How does a small protein grip a surface where greasy side chains lie among charges and exposed backbone groups? Covering the greasy parts is favorable, but any polar group buried along with them gives up water and needs a new partner. The target here is a bacterial VOC family protein, and the binder is an 85-residue minibinder.

Target sequence: MKNLSQVDHVAIQTTNIKSTISWYENYFSCEIIFEDKTWALLKFKNINIALVNPNEHPPHIAFKVDNIFEHGKPSTHRDGVNYIYKKDDFGNVFELVENIKI

Starting binder: NPLSEAEEAAKREEYAAVIREAFKKYPGAPIDQLLLNFLAQIPNEQAREILIEVMRAEVADDPKKRREFEEFLRDGGPNRPLPGR

Co-folded model of the target and the binder:
Amino acid sequence: MKNLSQVDHVAIQTTNIKSTISWYENYFSCEIIFEDKTWALLKFKNINIALVNPNEHPPHIAFKVDNIFEHGKPSTHRDGVNYIYKKDDFGNVFELVENIKI
Amino acid sequence: NPLSEAEEAAKREEYAAVIREAFKKYPGAPIDQLLLNFLAQIPNEQAREILIEVMRAEVADDPKKRREFEEFLRDGGPNRPLPGR
Repeated sequence: MKNLSQVDHVAIQTTNIKSTISWYENYFSCEIIFEDKTWALLKFKNINIALVNPNEHPPHIAFKVDNIFEHGKPSTHRDGVNYIYKKDDFGNVFELVENIKI
Repeated sequence: NPLSEAEEAAKREEYAAVIREAFKKYPGAPIDQLLLNFLAQIPNEQAREILIEVMRAEVADDPKKRREFEEFLRDGGPNRPLPGR
């Protein structure tokens, strides 16, 4: 049995963060982990969904990794999480993330 | 909330251990990225200052890491702007 990789979140784009949060909360049962003007994070039972501004981030799936520095030079989100955007061989954007616990 | 002397000493020992493990596990990690990641997880302002002081001590004998640490401070340290998520 293989030790499987973990998806961290799926990010979808919206130009109206607050209205999109309301839509997902009304249609589904989820929790708001974080919300500001530029992005939000919704908790579902098995994964999170990030809502992002199209001017800042593409749509993507994010995966957790154990040593992000082996994958390139990361940037850092405001919450301290290190990240790298990558593209697969088929043109899909994905994100690698690591939060080094203190 | 102010930390007692005992709490400060415990934080210094804890943070020194965390930093040393990070250097071992992530030998190529830039100092600013480690500091930003760690500081975001520490809500207490005094404890954040302790982490910065411990990092200064831990990099003192490594000229490359010391330069990166000093650059982090010159660039605004924990107050530098970060991209939105």

All structures and binding effects here are computed, and however reasonable they look, none has been measured. Each variant is built from and compared with the reference, the best design so far. Mutations are always in the binder, which starts with no reliable pose on the target.

## Position 41

Q: What does Q41H do in the binder's second helix?

A: The variant scores below the reference and is dropped. An imidazole ring replaces a flexible amide, but neither design docks convincingly, so contacts cannot explain the difference.

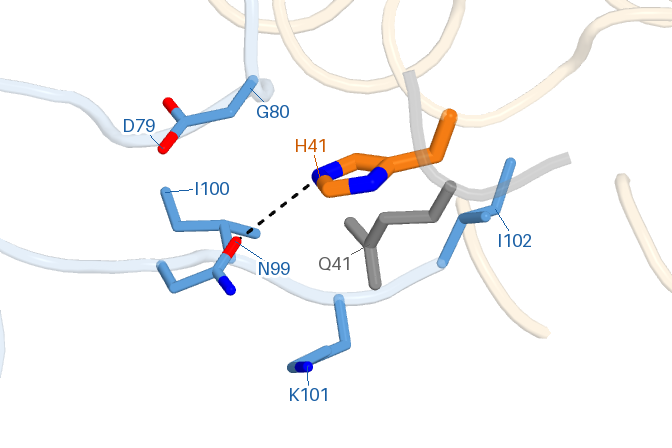
Q41H near target D79, G80 and N99 to I102, with the old side chain gray, the new one orange and target residues blue, as in all close-ups. These views use one predicted model apiece and draw its polar contacts as dashes; only those that persist from model to model count as bonds in the text.

## Positions 36 and 42

Q: What follows from L36F in the second helix and I42Y in the loop after it?

A: The pair is expected to hurt binding and is not kept. Both mutations turn aliphatic side chains into aromatic ones, yet the pose stays uncertain, leaving no contacts to interpret.

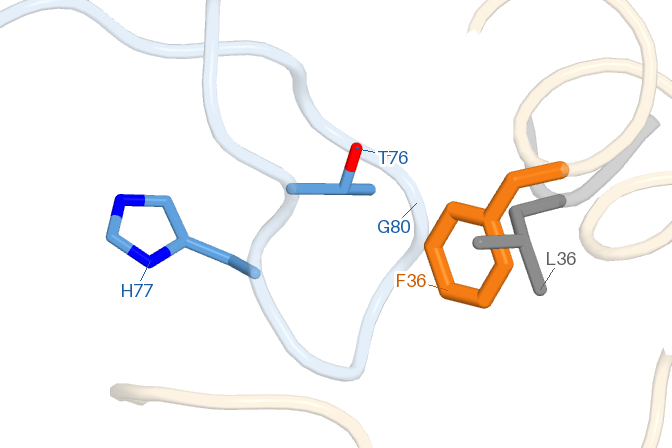
L36F near target T76, H77 and G80.

## Positions 36, 38 and 85

Q: How do L36F, F38L and R85E fare together?

A: They are predicted to impair binding, so the starting design remains the reference. A ring moves along the second helix and the last residue reverses its charge. Without a dependable pose, none can be singled out.

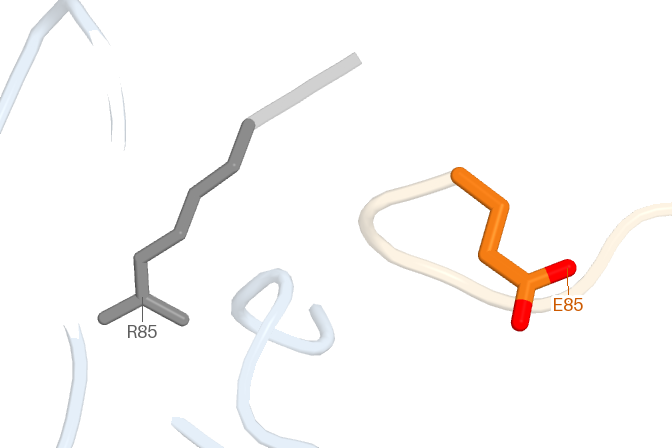
R85E, with the old binder laid onto the new pose and no target residue close enough to draw.

## Position 38

Q: What happens with F38W in the second helix?

A: This variant scores far above the reference and replaces it. A credible pose appears, in which W38 packs against target I100 and I102 and hydrogen-bonds to the backbone at I100 and K101. Tryptophan offers a broader face than phenylalanine and adds an NH donor. That combination probably suits the end of the target chain, where hydrophobic side chains flank accessible backbone.

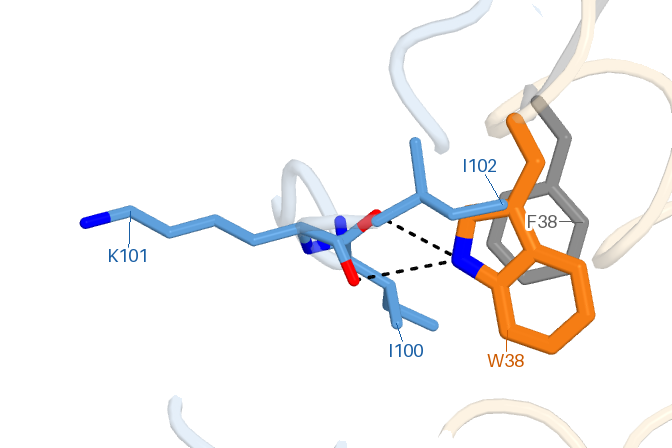
F38W with target I100, K101 and I102.

## Positions 40 and 83

Q: What is the effect of A40V in the second helix with P83V in the binder's tail?

A: Together they are expected to hurt, and both are discarded. V40 presses on target D79 and G80, which alanine only grazed, and binder R85 gains contact with target H57. However, V83 loses proline's packing on target T76 and its backbone hydrogen bond with R78. The cost could lie there, or in putting valine, a poorer helix former, against a charged loop.

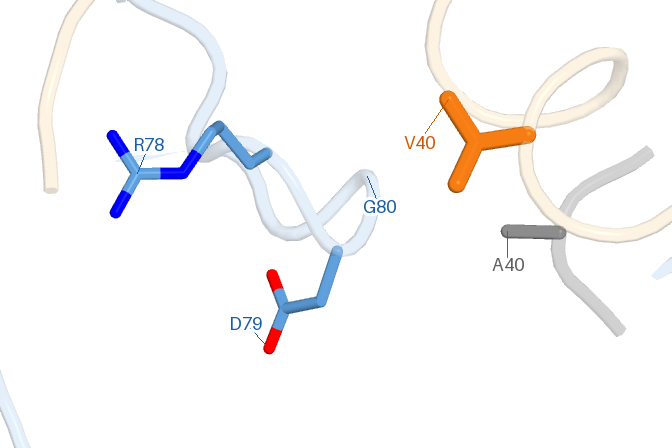
A40V with target R78, D79 and G80.

## Position 82

Q: What does L82V do in the tail?

A: The variant scores about level with the reference, which stays. Leucine rests on target R78, while valine reaches both H77 and R78. Binder L36 also picks up target T76, and binder R85 bonds to target H9. The extra contacts bring no clear predicted gain, and either aliphatic side chain seems adequate here.

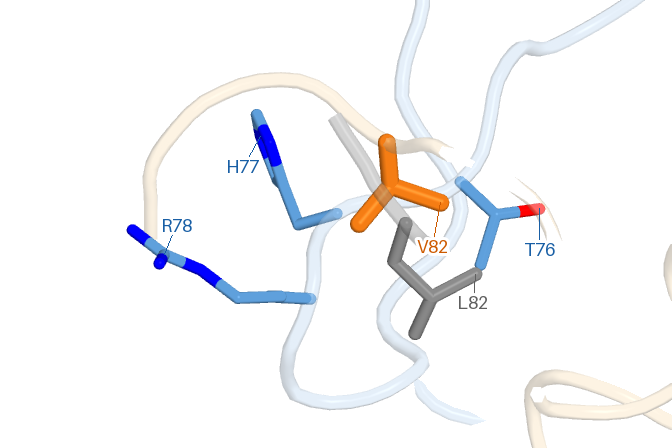
L82V with target T76, H77 and R78, the old binder laid onto the new pose.

## Positions 33 and 44

Q: What comes of Q33N in the second helix with N44S in the following loop?

A: The pair is predicted to impair binding severely and is rejected. The binder no longer has a trustworthy pose. Q33 had packed on target F69 and P74 and bonded to the P74 backbone, whereas N44 had no lasting contact. Position 33 is thus the likelier cause: shortening it may set a polar amide where the target prefers carbon. An effect of N44S on the fold cannot be excluded.

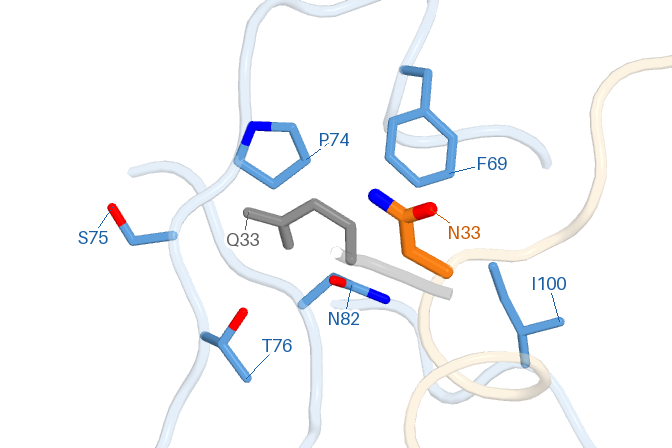
Q33N laid onto the earlier design's pose, with target F69, P74, S75, T76, N82 and I100.

## Position 30

Q: How does P30N fare in the loop before the second helix?

A: It is predicted to improve binding and joins the reference. Proline packed on target F69, while asparagine only brushes F69 and K73, and binder K25 loses a salt bridge with target D66. In exchange, binder Q33, L34 and L36 gain contacts with target S75, F69 and T76, respectively. The benefit seems indirect: asparagine often caps the start of a helix and may let this one seat better.

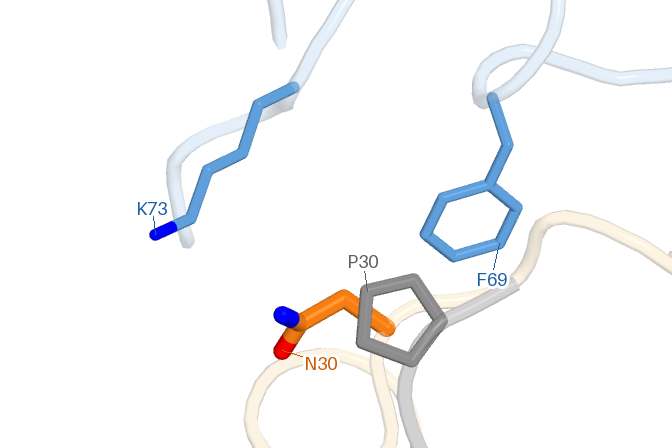
P30N with target F69 and K73.

## Position 14

Q: What does E14H do in the first helix?

A: It scores below the reference and is set aside. Glutamate had no steady partner, and histidine packs on target I102, but binder Q33 loses contact with target S75. These small shifts do not clearly explain the result; a new contact need not be a net gain.

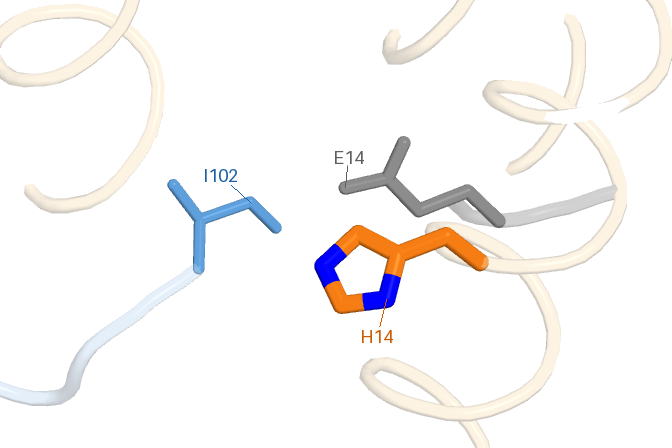
E14H with target I102.

## Positions 14, 36 and 37

Q: What if E14H comes with L36Q and N37S in the second helix?

A: The trio is expected to help, and all three are carried forward. H14 packs on target I102 and bonds to its backbone, while Q36 largely gives up leucine's contact with target T76. N37 had engaged target G80, N99 and I100. The smaller S37 keeps the bond to the G80 backbone and adds one to target N82. Binder K25 regains target D66, though binder Q33 and L51 lose some packing.

Since E14H alone scores lower, the gain presumably depends on one or both companions. A compact hydroxyl may fit this polar spot more comfortably than an amide.

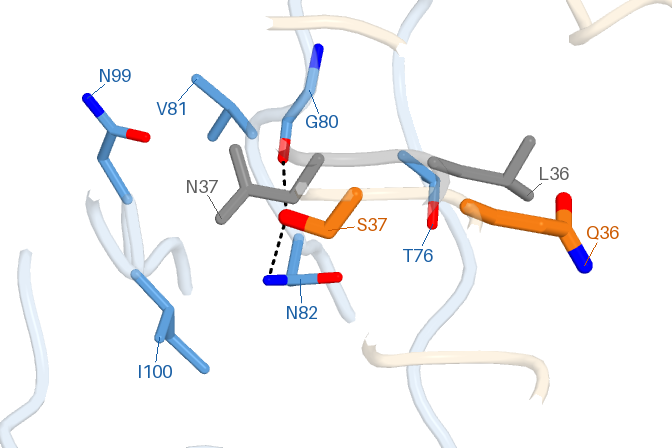
N37S and L36Q with target T76, G80, V81, N82, N99 and I100.

## Positions 37, 38 and 51

Q: What results from S37D and W38F, plus L51Y in the third helix?

A: The variant scores far below the reference and is abandoned. Its pose becomes unreliable. W38F undoes the mutation that first produced a pose, making it the leading suspect. S37D also puts a charge where serine bonded to target G80 and N82, and L51Y adds bulk where leucine just reached target I102. Either could contribute.

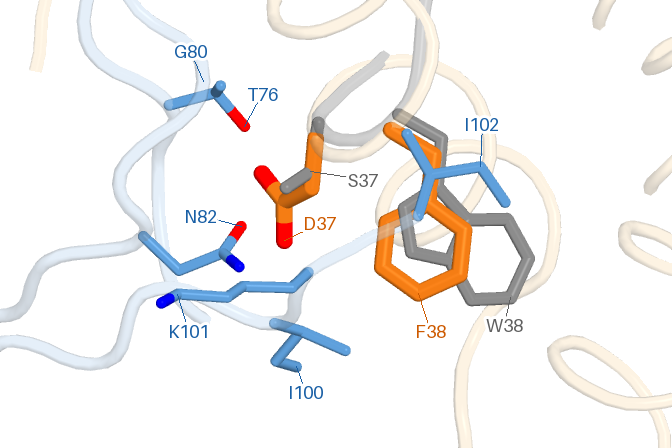
S37D and W38F laid onto the earlier design's pose, with target T76, G80, N82, I100, K101 and I102.

## Positions 33 and 83

Q: How do Q33V and P83G fare together?

A: They are predicted to improve binding and become part of the reference. Q33 had been hydrogen-bonding to target S75, T76 and N82. Valine forfeits those bonds but keeps the packing on F69 and P74 and adds K73. Binder N30 now packs on target F69 and K73, and binder D32 forms a salt bridge with K73, while binder H14 and K25 lose their contacts. G83 touches the target only lightly, as proline did in the previous reference.

The glutamine's bonds are evidently dispensable. A compact nonpolar residue may suit this patch, which would also fit the Q33N result, though glycine's flexibility could share the credit.

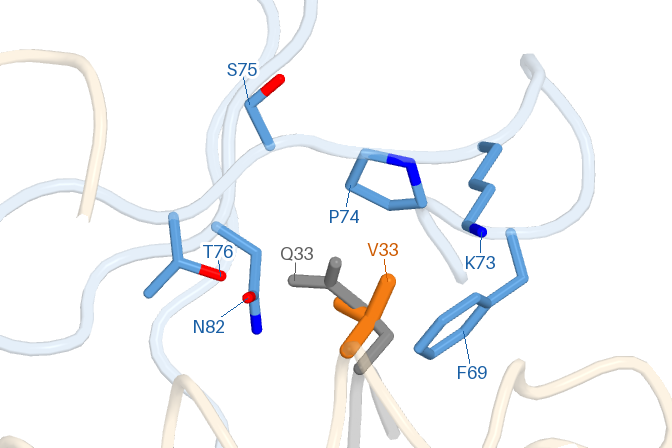
Q33V with target F69, K73, P74, S75, T76 and N82.

## Positions 32, 36 and 85

Q: What do D32S and Q36R in the second helix do alongside R85L?

A: They are expected to hurt badly, and none is retained. S32 loses the salt bridge with target K73, and binder N30 leaves target F69. R36, like glutamine, scarcely reaches target T76. L85 still packs on target W39, H57 and H77 and adds V52, but cannot reproduce arginine's side-chain bonds to H9 and H77 or its salt bridge with E95. Lost charge pairing at both sites is a plausible cause.

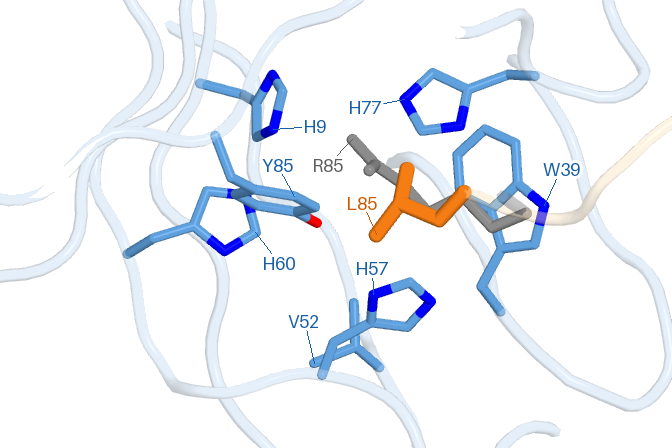
R85L with target H9, W39, V52, H57, H60, H77 and Y85.

## Positions 26, 29 and 30

Q: What happens when Y26N, A29L and N30G alter the loop between the first two helices?

A: The variant falls far below the reference in score and is dropped. Y26 had lain against target N67, F69, E98 and I100 and hydrogen-bonded to E98, with binder A29 and N30 also on F69. All three positions now leave F69: N26 meets target T76, L29 packs on R78, and G30 skims R78. Binder W38 also loses its bond to target K101. The loop appears to have lost its seat, perhaps for want of tyrosine's ring and hydroxyl, though no mutation is isolated.

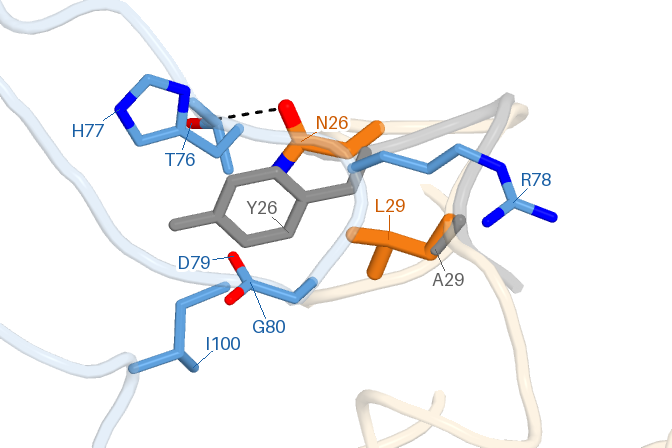
Y26N and A29L with target T76 to G80 and I100, the old binder laid onto the new pose.

## Position 36

Q: What is the effect of Q36T?

A: It is expected to make little difference, so Q36 stays. Threonine packs on target T76, which glutamine hardly reaches, and binder H14 returns to target I102. Contact with T76 from this position seems to count for little.

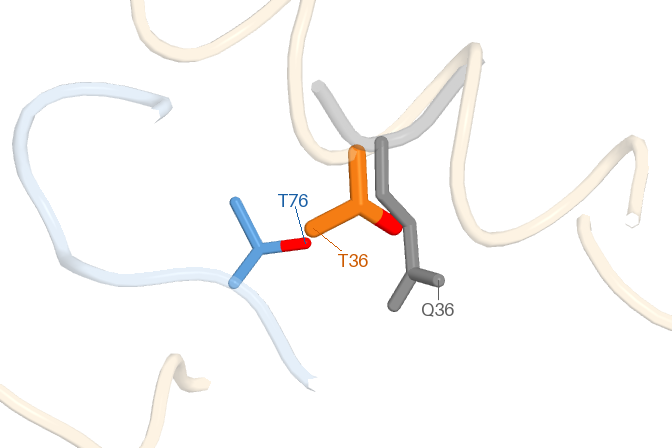
Q36T with target T76.

## Positions 34 and 84

Q: How does L34M in the second helix fare with G84Y in the tail?

A: The pair is predicted to impair binding and is not adopted. Methionine packs on target F69, as leucine did. Y84 loses glycine's backbone bond to target Y83 and only grazes E56, H57, H77 and R78. Binder R85 loses its backbone bond to target H77, and binder N30 and D32 lose F69 and K73, respectively. The tail may need glycine's small size and freedom, although L34M could also contribute.

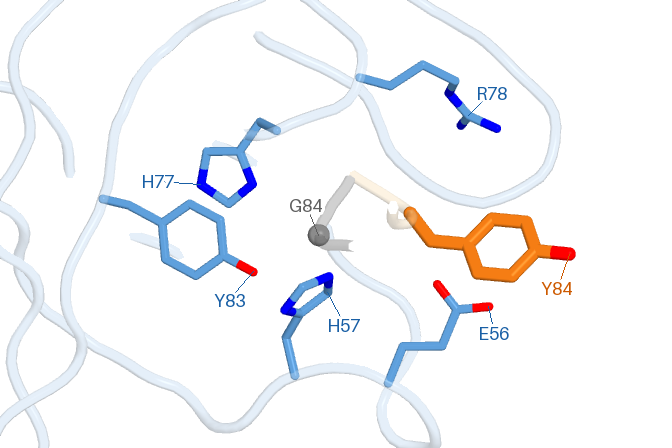
G84Y with target E56, H57, H77, R78 and Y83.

## Position 85

Q: What does R85Q do by itself?

A: It scores below the reference, so arginine stays. Glutamine retains packing on target W39 and H77 but loses H57, the hydrogen bonds to H9, H77 and R78, and the salt bridge with E95. Farther away, binder N30 and D32 lose their hold around target F69 and K73. This single mutation suggests that the site favors a long, positive side chain, consistent with the R85L variant.

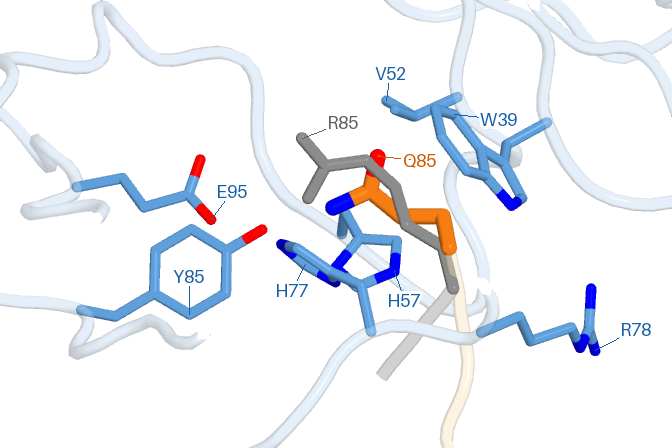
R85Q with target W39, V52, H57, H77, R78, Y85 and E95.

## What this target wants

The best design overall is the reference established by Q33V and P83G. It carries E14H, P30N, Q33V, L36Q, N37S, F38W and P83G, scores far above the start, and has a confidently predicted interface.

Final binder: NPLSEAEEAAKREHYAAVIREAFKKYPGANIDVLLQSWLAQIPNEQAREILIEVMRAEVADDPKKRREFEEFLRDGGPNRPLGGR

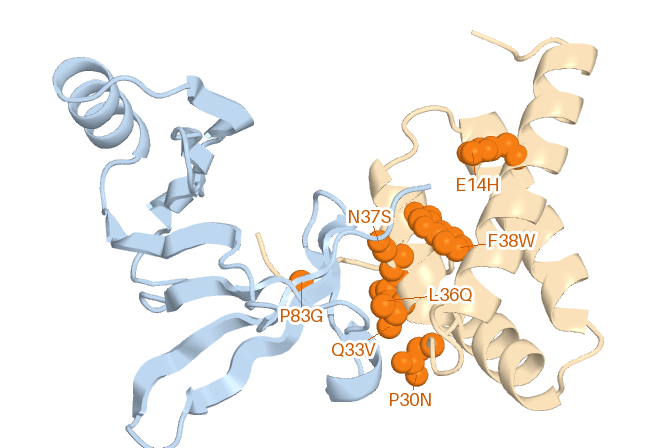
The whole final complex, with the target pale blue, the binder pale orange and side chains that differ from the start as orange spheres.

The predictions favor a binder that holds three regions. At target I100 to I102, the best-supported choice is W38, a large ring that can also donate a hydrogen bond. Binder Y15, V18, Q41 and I42 help enclose I102, with Q41 also bonding to the target backbone.

Around target F69, the predictions favor Y26, whose hydroxyl reaches target E98, and compact nonpolar residues such as A29, V33 and L34. N30 leads into the helix, acidic D32 pairs with target K73, and small, polar S37 bonds to nearby G80 and N82. Of these, only N30 is supported by a single mutation.

In the binder's tail, they favor flexible G83 and G84 followed by R85, which packs on target W39, H57 and H77 and pairs with E95. Positions 36 and 82 appear more tolerant.

The predictions argue against shrinking W38 or removing the charge of R85 and, less directly, against a short amide at 33, bulk at 84, losing the acid at 32 or remodeling the loop around Y26. They give no reason to add contacts for their own sake.